# Mutating a nanobody against a TfoX N-terminal domain-containing protein

The target was a bacterial TfoX N-terminal domain-containing protein: MAYSENIAQRIRSSLEHLANVEEKKMFGSLAFMVNGKMCLTAGPKRMMCRIDPKLHEQEVRKIGCSTVVMRGRNYKGYIHVQEENLKQENDFEHWIELALDFNEQLTSKGK

The starting nanobody, numbered sequentially rather than by an antibody scheme: EVQLVESGGGLVQPGRSLTLSCAASGFTASIYYMGWYRQAPGKQRELVAAIDGDITSYIDSVRGRFTISRDNAKNSIYLQMNSLRPEDTALYYCARADIDPDSGEISFYWGQGTQVTVSS

The two are predicted to dock like this:
Amino acid sequence: MAYSENIAQRIRSSLEHLANVEEKKMFGSLAFMVNGKMCLTAGPKRMMCRIDPKLHEQEVRKIGCSTVVMRGRNYKGYIHVQEENLKQENDFEHWIELALDFNEQLTSKGK
Amino acid sequence: EVQLVESGGGLVQPGRSLTLSCAASGFTASIYYMGWYRQAPGKQRELVAAIDGDITSYIDSVRGRFTISRDNAKNSIYLQMNSLRPEDTALYYCARADIDPDSGEISFYWGQGTQVTVSS
């Protein structure tokens, strides 16, 4: 498989308490859609996190982080985190919490 | 107008090599998720290889045999296919994907495909 199964399983386990999670393949990544909205992806050697755009600039400064660039523009709130910087469970949980917090905000506003 | 034009397919014997090319127009390929998919007769289209910036990825069945690359000056991506096997026989598609930042939706654009046939 093209994505890291280790990252995918860690994400899957972190989301198992939620009712509306769909896994969707996207090229070499596995996207986790929560309540119909992009939340996290497992990539080949990194995780992509969708977080509150207001937090982007402070969070992207962390080691192993970079802004997702697509369509020739920086995607505020979308951050790639290198797998090697997710080894410690506290670091991993930090990103999961930010992604789930933002996903909850999207769900509350949209519905 | 967005276009993806594949070329380089053909009939080859097992163990030989082919290079597929995908010329992109109407957009800058280096700033999108790009990749190669393939579809064998009677099967669903499957990912083969993808490139995002400097990150490349492959499905297990082609790892070590196929190499995806990009030439920004030609706005093109390539698939070097070595040690070809009959199971690699398929119509090969170039693809572009992106994510809508507001909705989080994923969209794809596809080329017309180039046929690769591996048989003795």

All structures and binding effects described here were computed from predicted interfaces, not measured.

## Trial 1: Position 55

For predicted binding, I to R at position 55 was harmful. This CDR2 isoleucine had rested against target R46, and with arginine the complex could not be modelled reliably. Repulsion between the two positive charges was a plausible cause. The starting design remained the current lead.

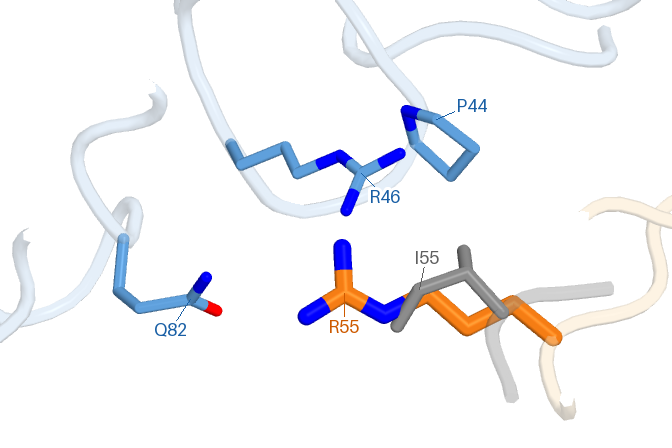
I to R at position 55, with the old side chain gray, the new one orange, and target P44, R46 and Q82 blue. These views use one predicted model apiece and draw its polar contacts as dashes; the text goes by what most predictions agree on, which may be fewer bonds.

## Trial 2: Position 103

With S to D at position 103, the binder was predicted to hold the target about as firmly. The CDR3 serine grazed target R50, and aspartate brushed both K37 and R50. The charges were complementary but formed no salt bridge, and the mutation was not kept.

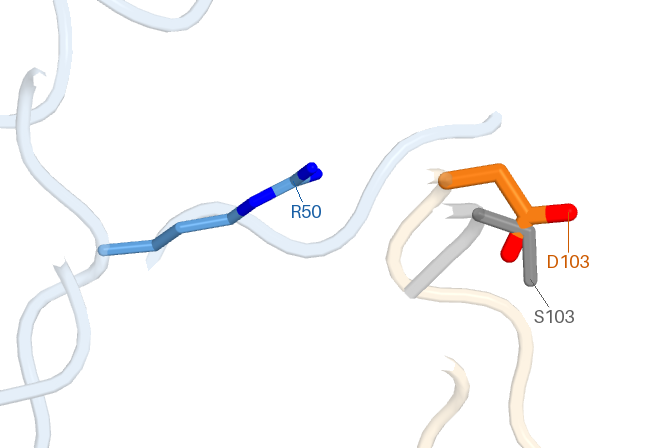
S to D at position 103, beside target R50.

## Trial 3: Position 58

Changing Y to F at position 58 left the modelled stability of the complex essentially unchanged. Either ring at this CDR2 position only skimmed target M1 and A2, suggesting that the tyrosine hydroxyl contributed little. Tyrosine stayed.

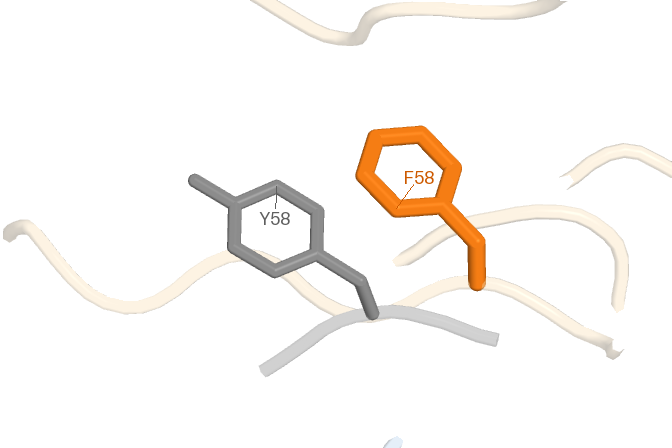
Y to F at position 58, with no target residue close enough to draw.

## Trial 4: Position 99

Next to the current lead, the variant with I to F at position 99 was predicted to bind worse. The CDR3 isoleucine had nestled among target M26, M38, M48, M70 and Y78, with a backbone hydrogen bond to Y75. Phenylalanine gave no dependable binding arrangement and was dropped. Although the patch was hydrophobic, a larger, rigid ring may not have fitted.

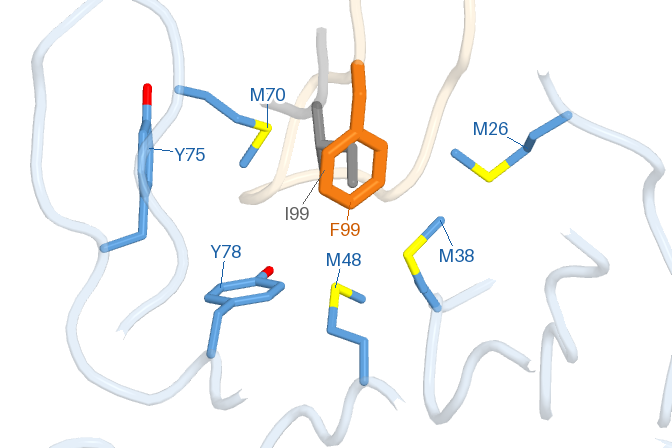
I to F at position 99, among target M26, M38, M48, M70, Y75 and Y78.

## Trial 5: Positions 53 and 55

Against the current lead, G to D at position 53 plus I to R at position 55 likely lost on predicted binding. In CDR2, G53 had lacked a steady partner, while I55 had leaned on target R46. The double mutant could not be placed with confidence and was discarded. Arginine had already hurt alone, and a nearby negative charge did not rescue it.

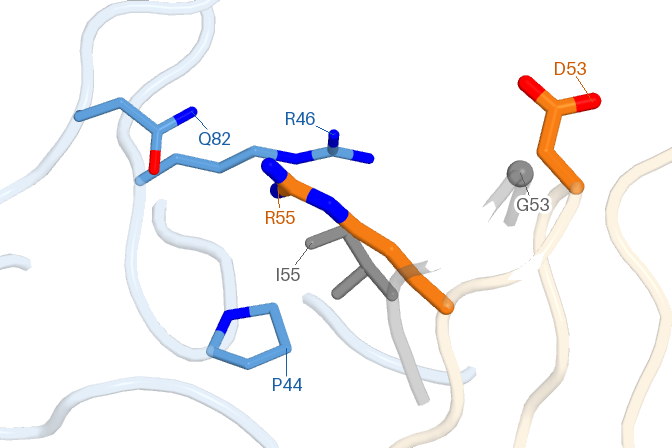
G to D at position 53 and I to R at position 55, with target P44, R46 and Q82.

## Trial 6: Position 103

The computed verdict on S to T at position 103 was inconsequential. Serine had lightly touched target R50, and threonine made only glancing contact with K37 and R50. Elsewhere, binder Y32 gained packing against target M70, and binder A97 against target M26, without an overall benefit. Serine stayed.

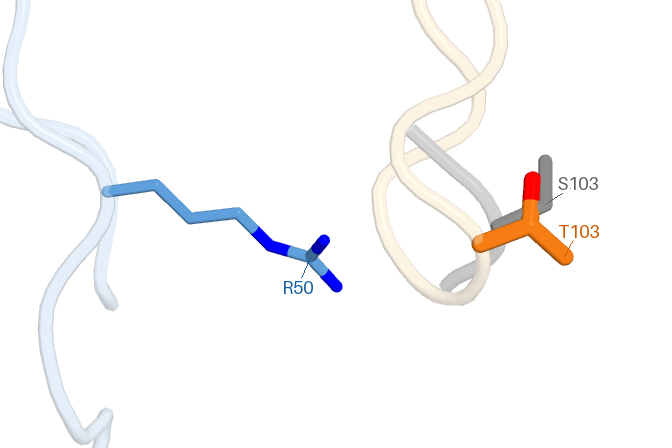
S to T at position 103, beside target R50.

## Trial 7: Position 57

For modelled binding, S to E at position 57 was harmful. The small CDR2 serine had sat against target P44, whereas glutamate left the binder's placement uncertain. A longer, charged side chain may have been hard to accommodate beside the nonpolar proline ring. The current lead stood.

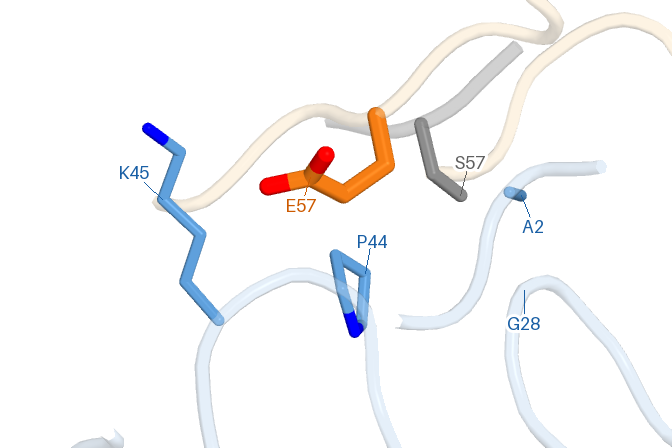
S to E at position 57, with target A2, G28, P44 and K45.

## Trial 8: Position 104

With G to D at position 104, the modelled binder held the target about as firmly. The CDR3 glycine had grazed target M33, M38, R50 and Y78. Aspartate packed against M33 and K37, hydrogen-bonded to the M38 backbone and formed a salt bridge with R50.

Losses elsewhere may have cancelled those gains. Binder Y33 came off target M26, while target F27 lost its packing with binder L47 and its backbone hydrogen bond with binder Y37. The mutation was not kept.

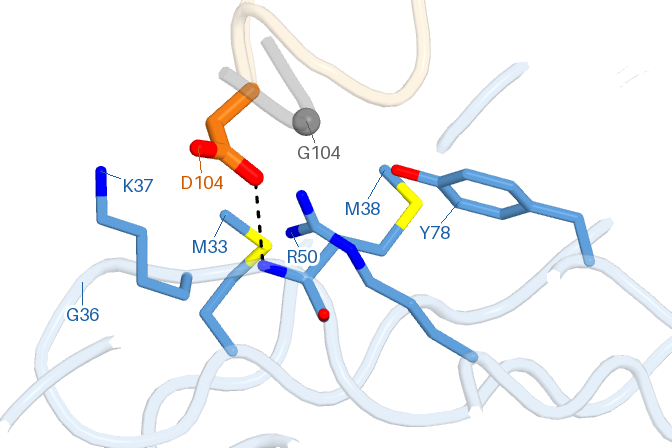
G to D at position 104, with target M33, G36, K37, M38, R50 and Y78.

## Trial 9: Position 35

Changing G to M at position 35 was predicted to destabilize the complex. This CDR1 glycine lay just within reach of target F27, whose ring was surrounded by binder Y33, Y37, L47, A50, A95, A97 and F108. Methionine produced no trustworthy model, perhaps because it filled space the ring needed. Glycine stayed.

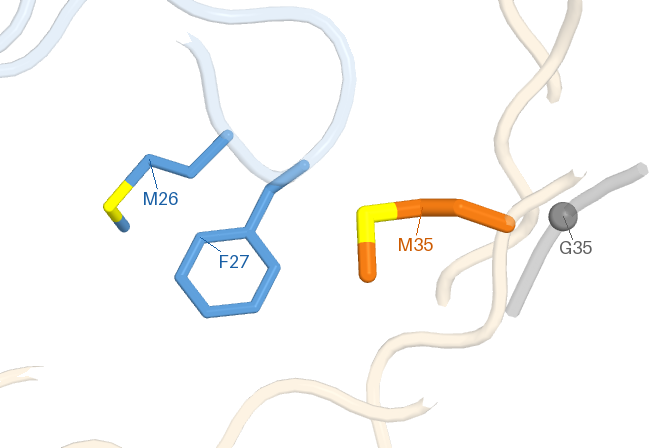
G to M at position 35, near target M26 and F27.

## Trial 10: Position 53

Next to the current lead, the variant with G to D at position 53 was predicted to bind about equally well. Glycine had no steady contact, and aspartate merely brushed target R46. It was not adopted, but the tie pointed to the arginine at binder position 55 as the problem in trial 5.

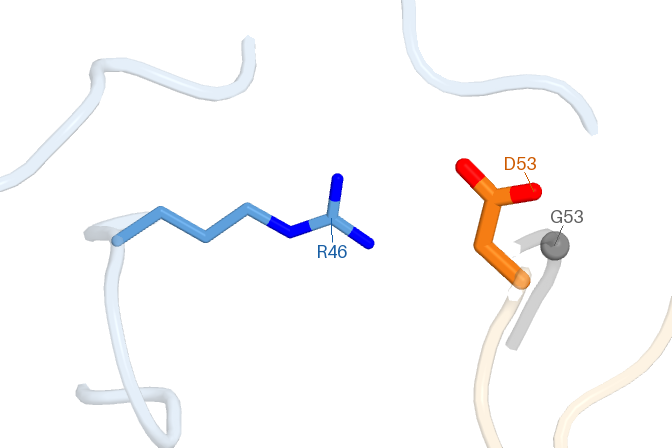
G to D at position 53, near target R46.

## Trial 11: Positions 50 and 100

Against the current lead, A to M at position 50 plus D to E at position 100 likely won on predicted binding. In CDR2, methionine packed against target F27, as alanine had. In CDR3, aspartate had only skimmed target R71 and Y78, while glutamate, one carbon longer, formed a salt bridge with R71.

Binder Y33 also gained a hydrogen bond to target H80, and binder S57 one to the target A2 backbone, although binder L47 lost contact with target F27. Neither mutation could be credited separately. Both were carried into the current lead.

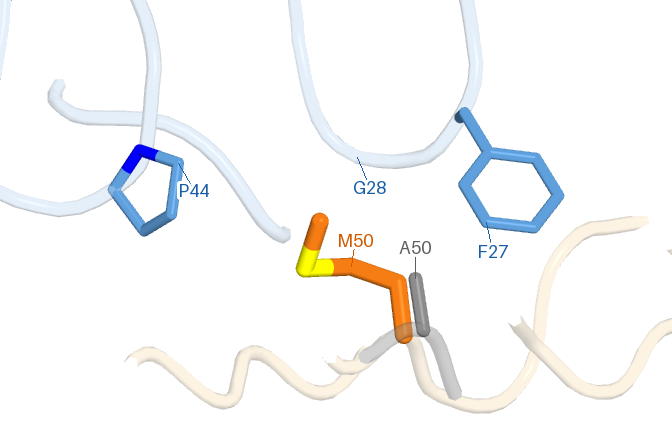
A to M at position 50, with target F27, G28 and P44.

## Trial 12: Position 52

The computed verdict on D to W at position 52 was detrimental. The CDR2 aspartate had formed a salt bridge with target R46, and tryptophan yielded no reliable complex. The lost charge, the added bulk or both could have been responsible. Aspartate stayed.

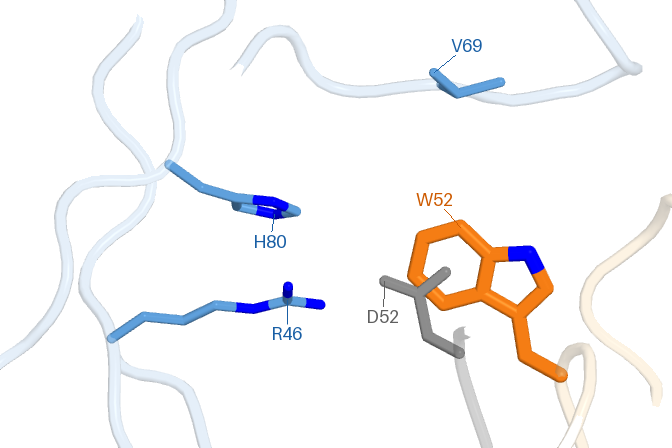
D to W at position 52, with target R46, V69 and H80.

## Trial 13: Position 55

For predicted binding, I to R at position 55 was very harmful in the updated lead. Here isoleucine had rested on target P44, and arginine again left the binder without a convincing placement. As before, a long, positive side chain seemed ill suited to the neighborhood of target R46. It was discarded.

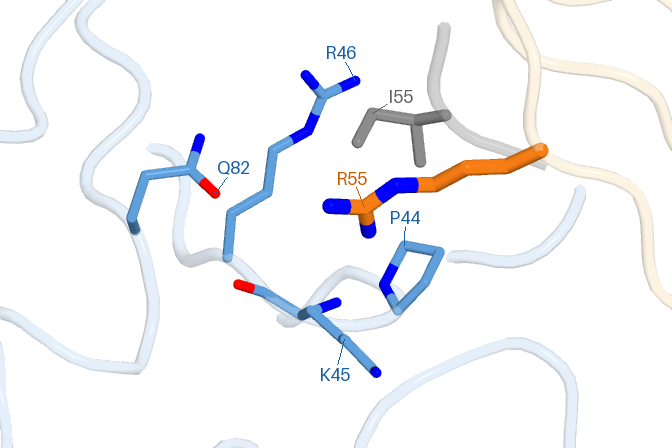
I to R at position 55, with target P44, K45, R46 and Q82.

## Trial 14: Position 53

With G to P at position 53, the binder was expected to hold the target about as firmly. Proline brushed target V69, where glycine had no steady partner, and binder R63 lost its hydrogen bond to the target M1 backbone. The position appeared to tolerate even a rigid residue, but glycine stayed.

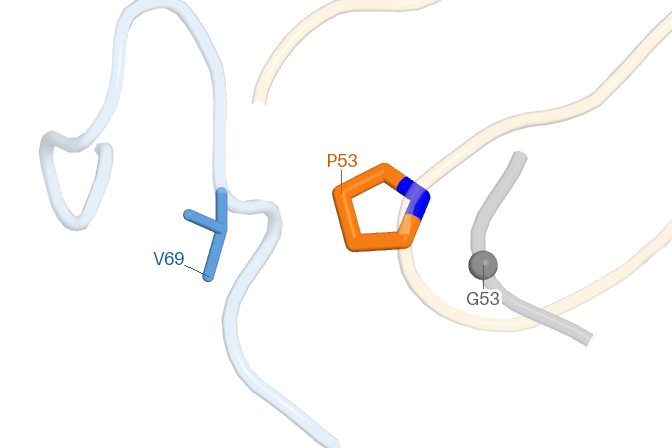
G to P at position 53, near target V69.

## Trial 15: Position 99

Changing I to D at position 99 left the predicted stability of the complex about the same. Isoleucine had packed among target M26, M48, M70, Y75 and Y78. With aspartate the binder shifted: the residue lay against target M26, F27 and M70, hydrogen-bonded to the F27 backbone, and made a backbone hydrogen bond to R71 instead of Y75.

Binder M50 and P101 gained packing against target P44 and Y78, respectively. Binder Y33 and Y37 lost their hydrogen bonds to the target, and binder D98 lost its salt bridge with target R71. This rearrangement may explain how a charge was tolerated in a hydrophobic site. Isoleucine stayed.

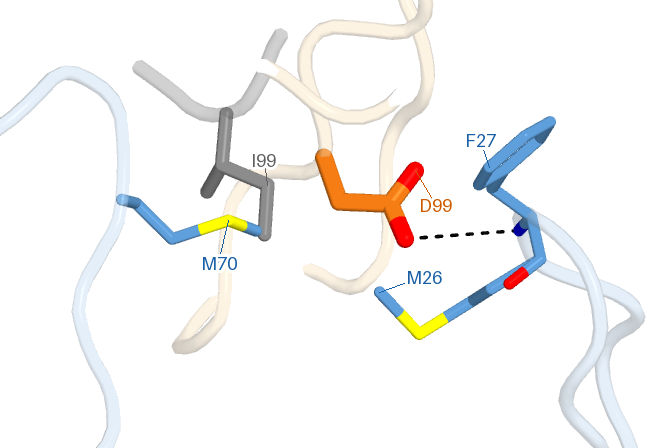
I to D at position 99, with the old binder overlaid on the new pose beside target M26, F27 and M70.

## Trial 16: Position 29

Next to the current lead, the variant with A to D at position 29 was predicted to bind better. The CDR1 alanine had no steady contact, and aspartate lightly touched target R73 and Y75. Attraction to R73 may have helped, but such faint contacts did not explain the gain alone.

Elsewhere, binder L47 regained target F27, binder A97 met target M26, and binder G104 formed a hydrogen bond with target M38, backbone to backbone. Binder Y33 lost its bond to target H80, and binder S57 lost its bond to target A2 and its packing against P44. This variant became the current lead.

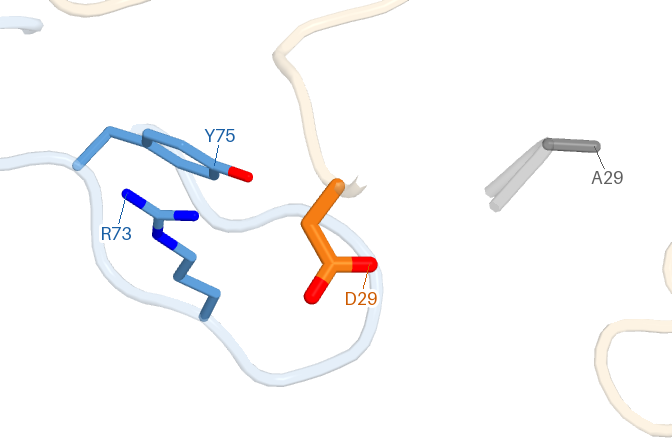
A to D at position 29, with the old binder overlaid on the new pose beside target R73 and Y75.

## Trial 17: Position 50

Against the current lead, M to A at position 50 likely won on predicted binding. Both side chains packed against target F27. With alanine restored, binder Y33 gained contact with target S29, and binder framework residue N72 made a backbone hydrogen bond to target R71.

The reversion was kept. Methionine's bulk appeared unnecessary in this background, hinting that binder E100 had driven the gain in trial 11, though that mutation was never tested alone.

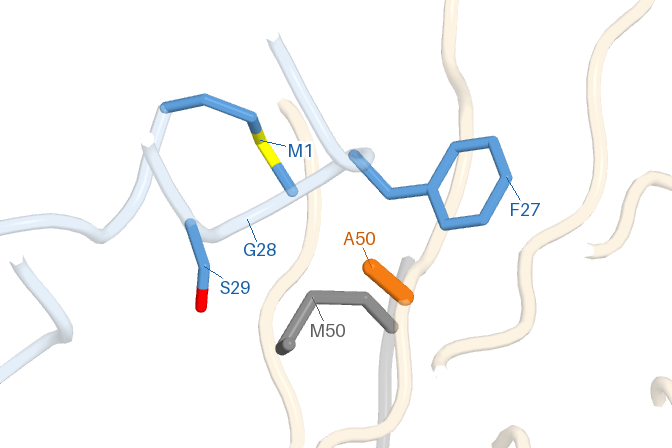
M to A at position 50, with target M1, F27, G28 and S29.

## What this target wants from a binder

The best design combined A to D at position 29 with D to E at position 100. It was predicted to bind far better than the start, with a confidently modelled interface.

Its sequence: EVQLVESGGGLVQPGRSLTLSCAASGFTDSIYYMGWYRQAPGKQRELVAAIDGDITSYIDSVRGRFTISRDNAKNSIYLQMNSLRPEDTALYYCARADIEPDSGEISFYWGQGTQVTVSS

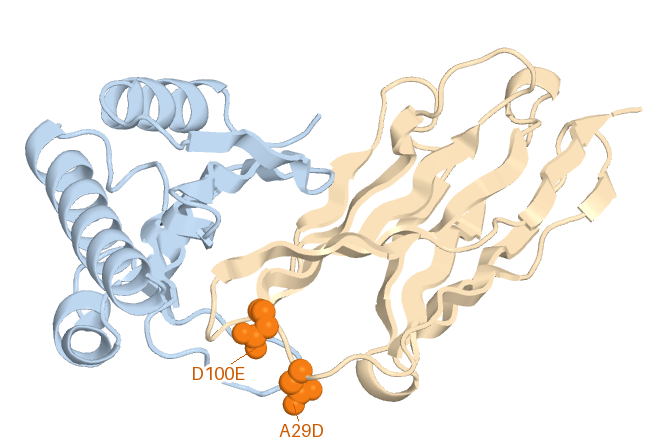
The whole final complex, with the target pale blue, the binder pale orange, and the mutated binder side chains D29 and E100 as orange spheres.

The predictions favored a roomy hydrophobic pocket for target F27, lined by binder Y33, Y37 and L47, with small residues at 35, 50, 95 and 97. Nonpolar and aromatic side chains covered the target's methionine-rich surface: binder I99 and I106 on target M26 and M38, binder F108 on target M26, and binder I31 and Y32 on target M48 and M70, respectively.

Around that core, they favored polar partners for the target's arginines. Binder D52 paired with target R46, and the binder backbone at 101 to 103 hydrogen-bonded to target R50. Acidic residues at 29 and 100 accompanied the gains, although neither held a steady contact in the final model, and acids at 53, 103 or 104 brought no net benefit.

The predictions disfavored arginine at binder position 55, glutamate at 57, and added bulk at 35, 52 or 99. They preferred compact side chains at those sites, with room left for the target's F27 ring.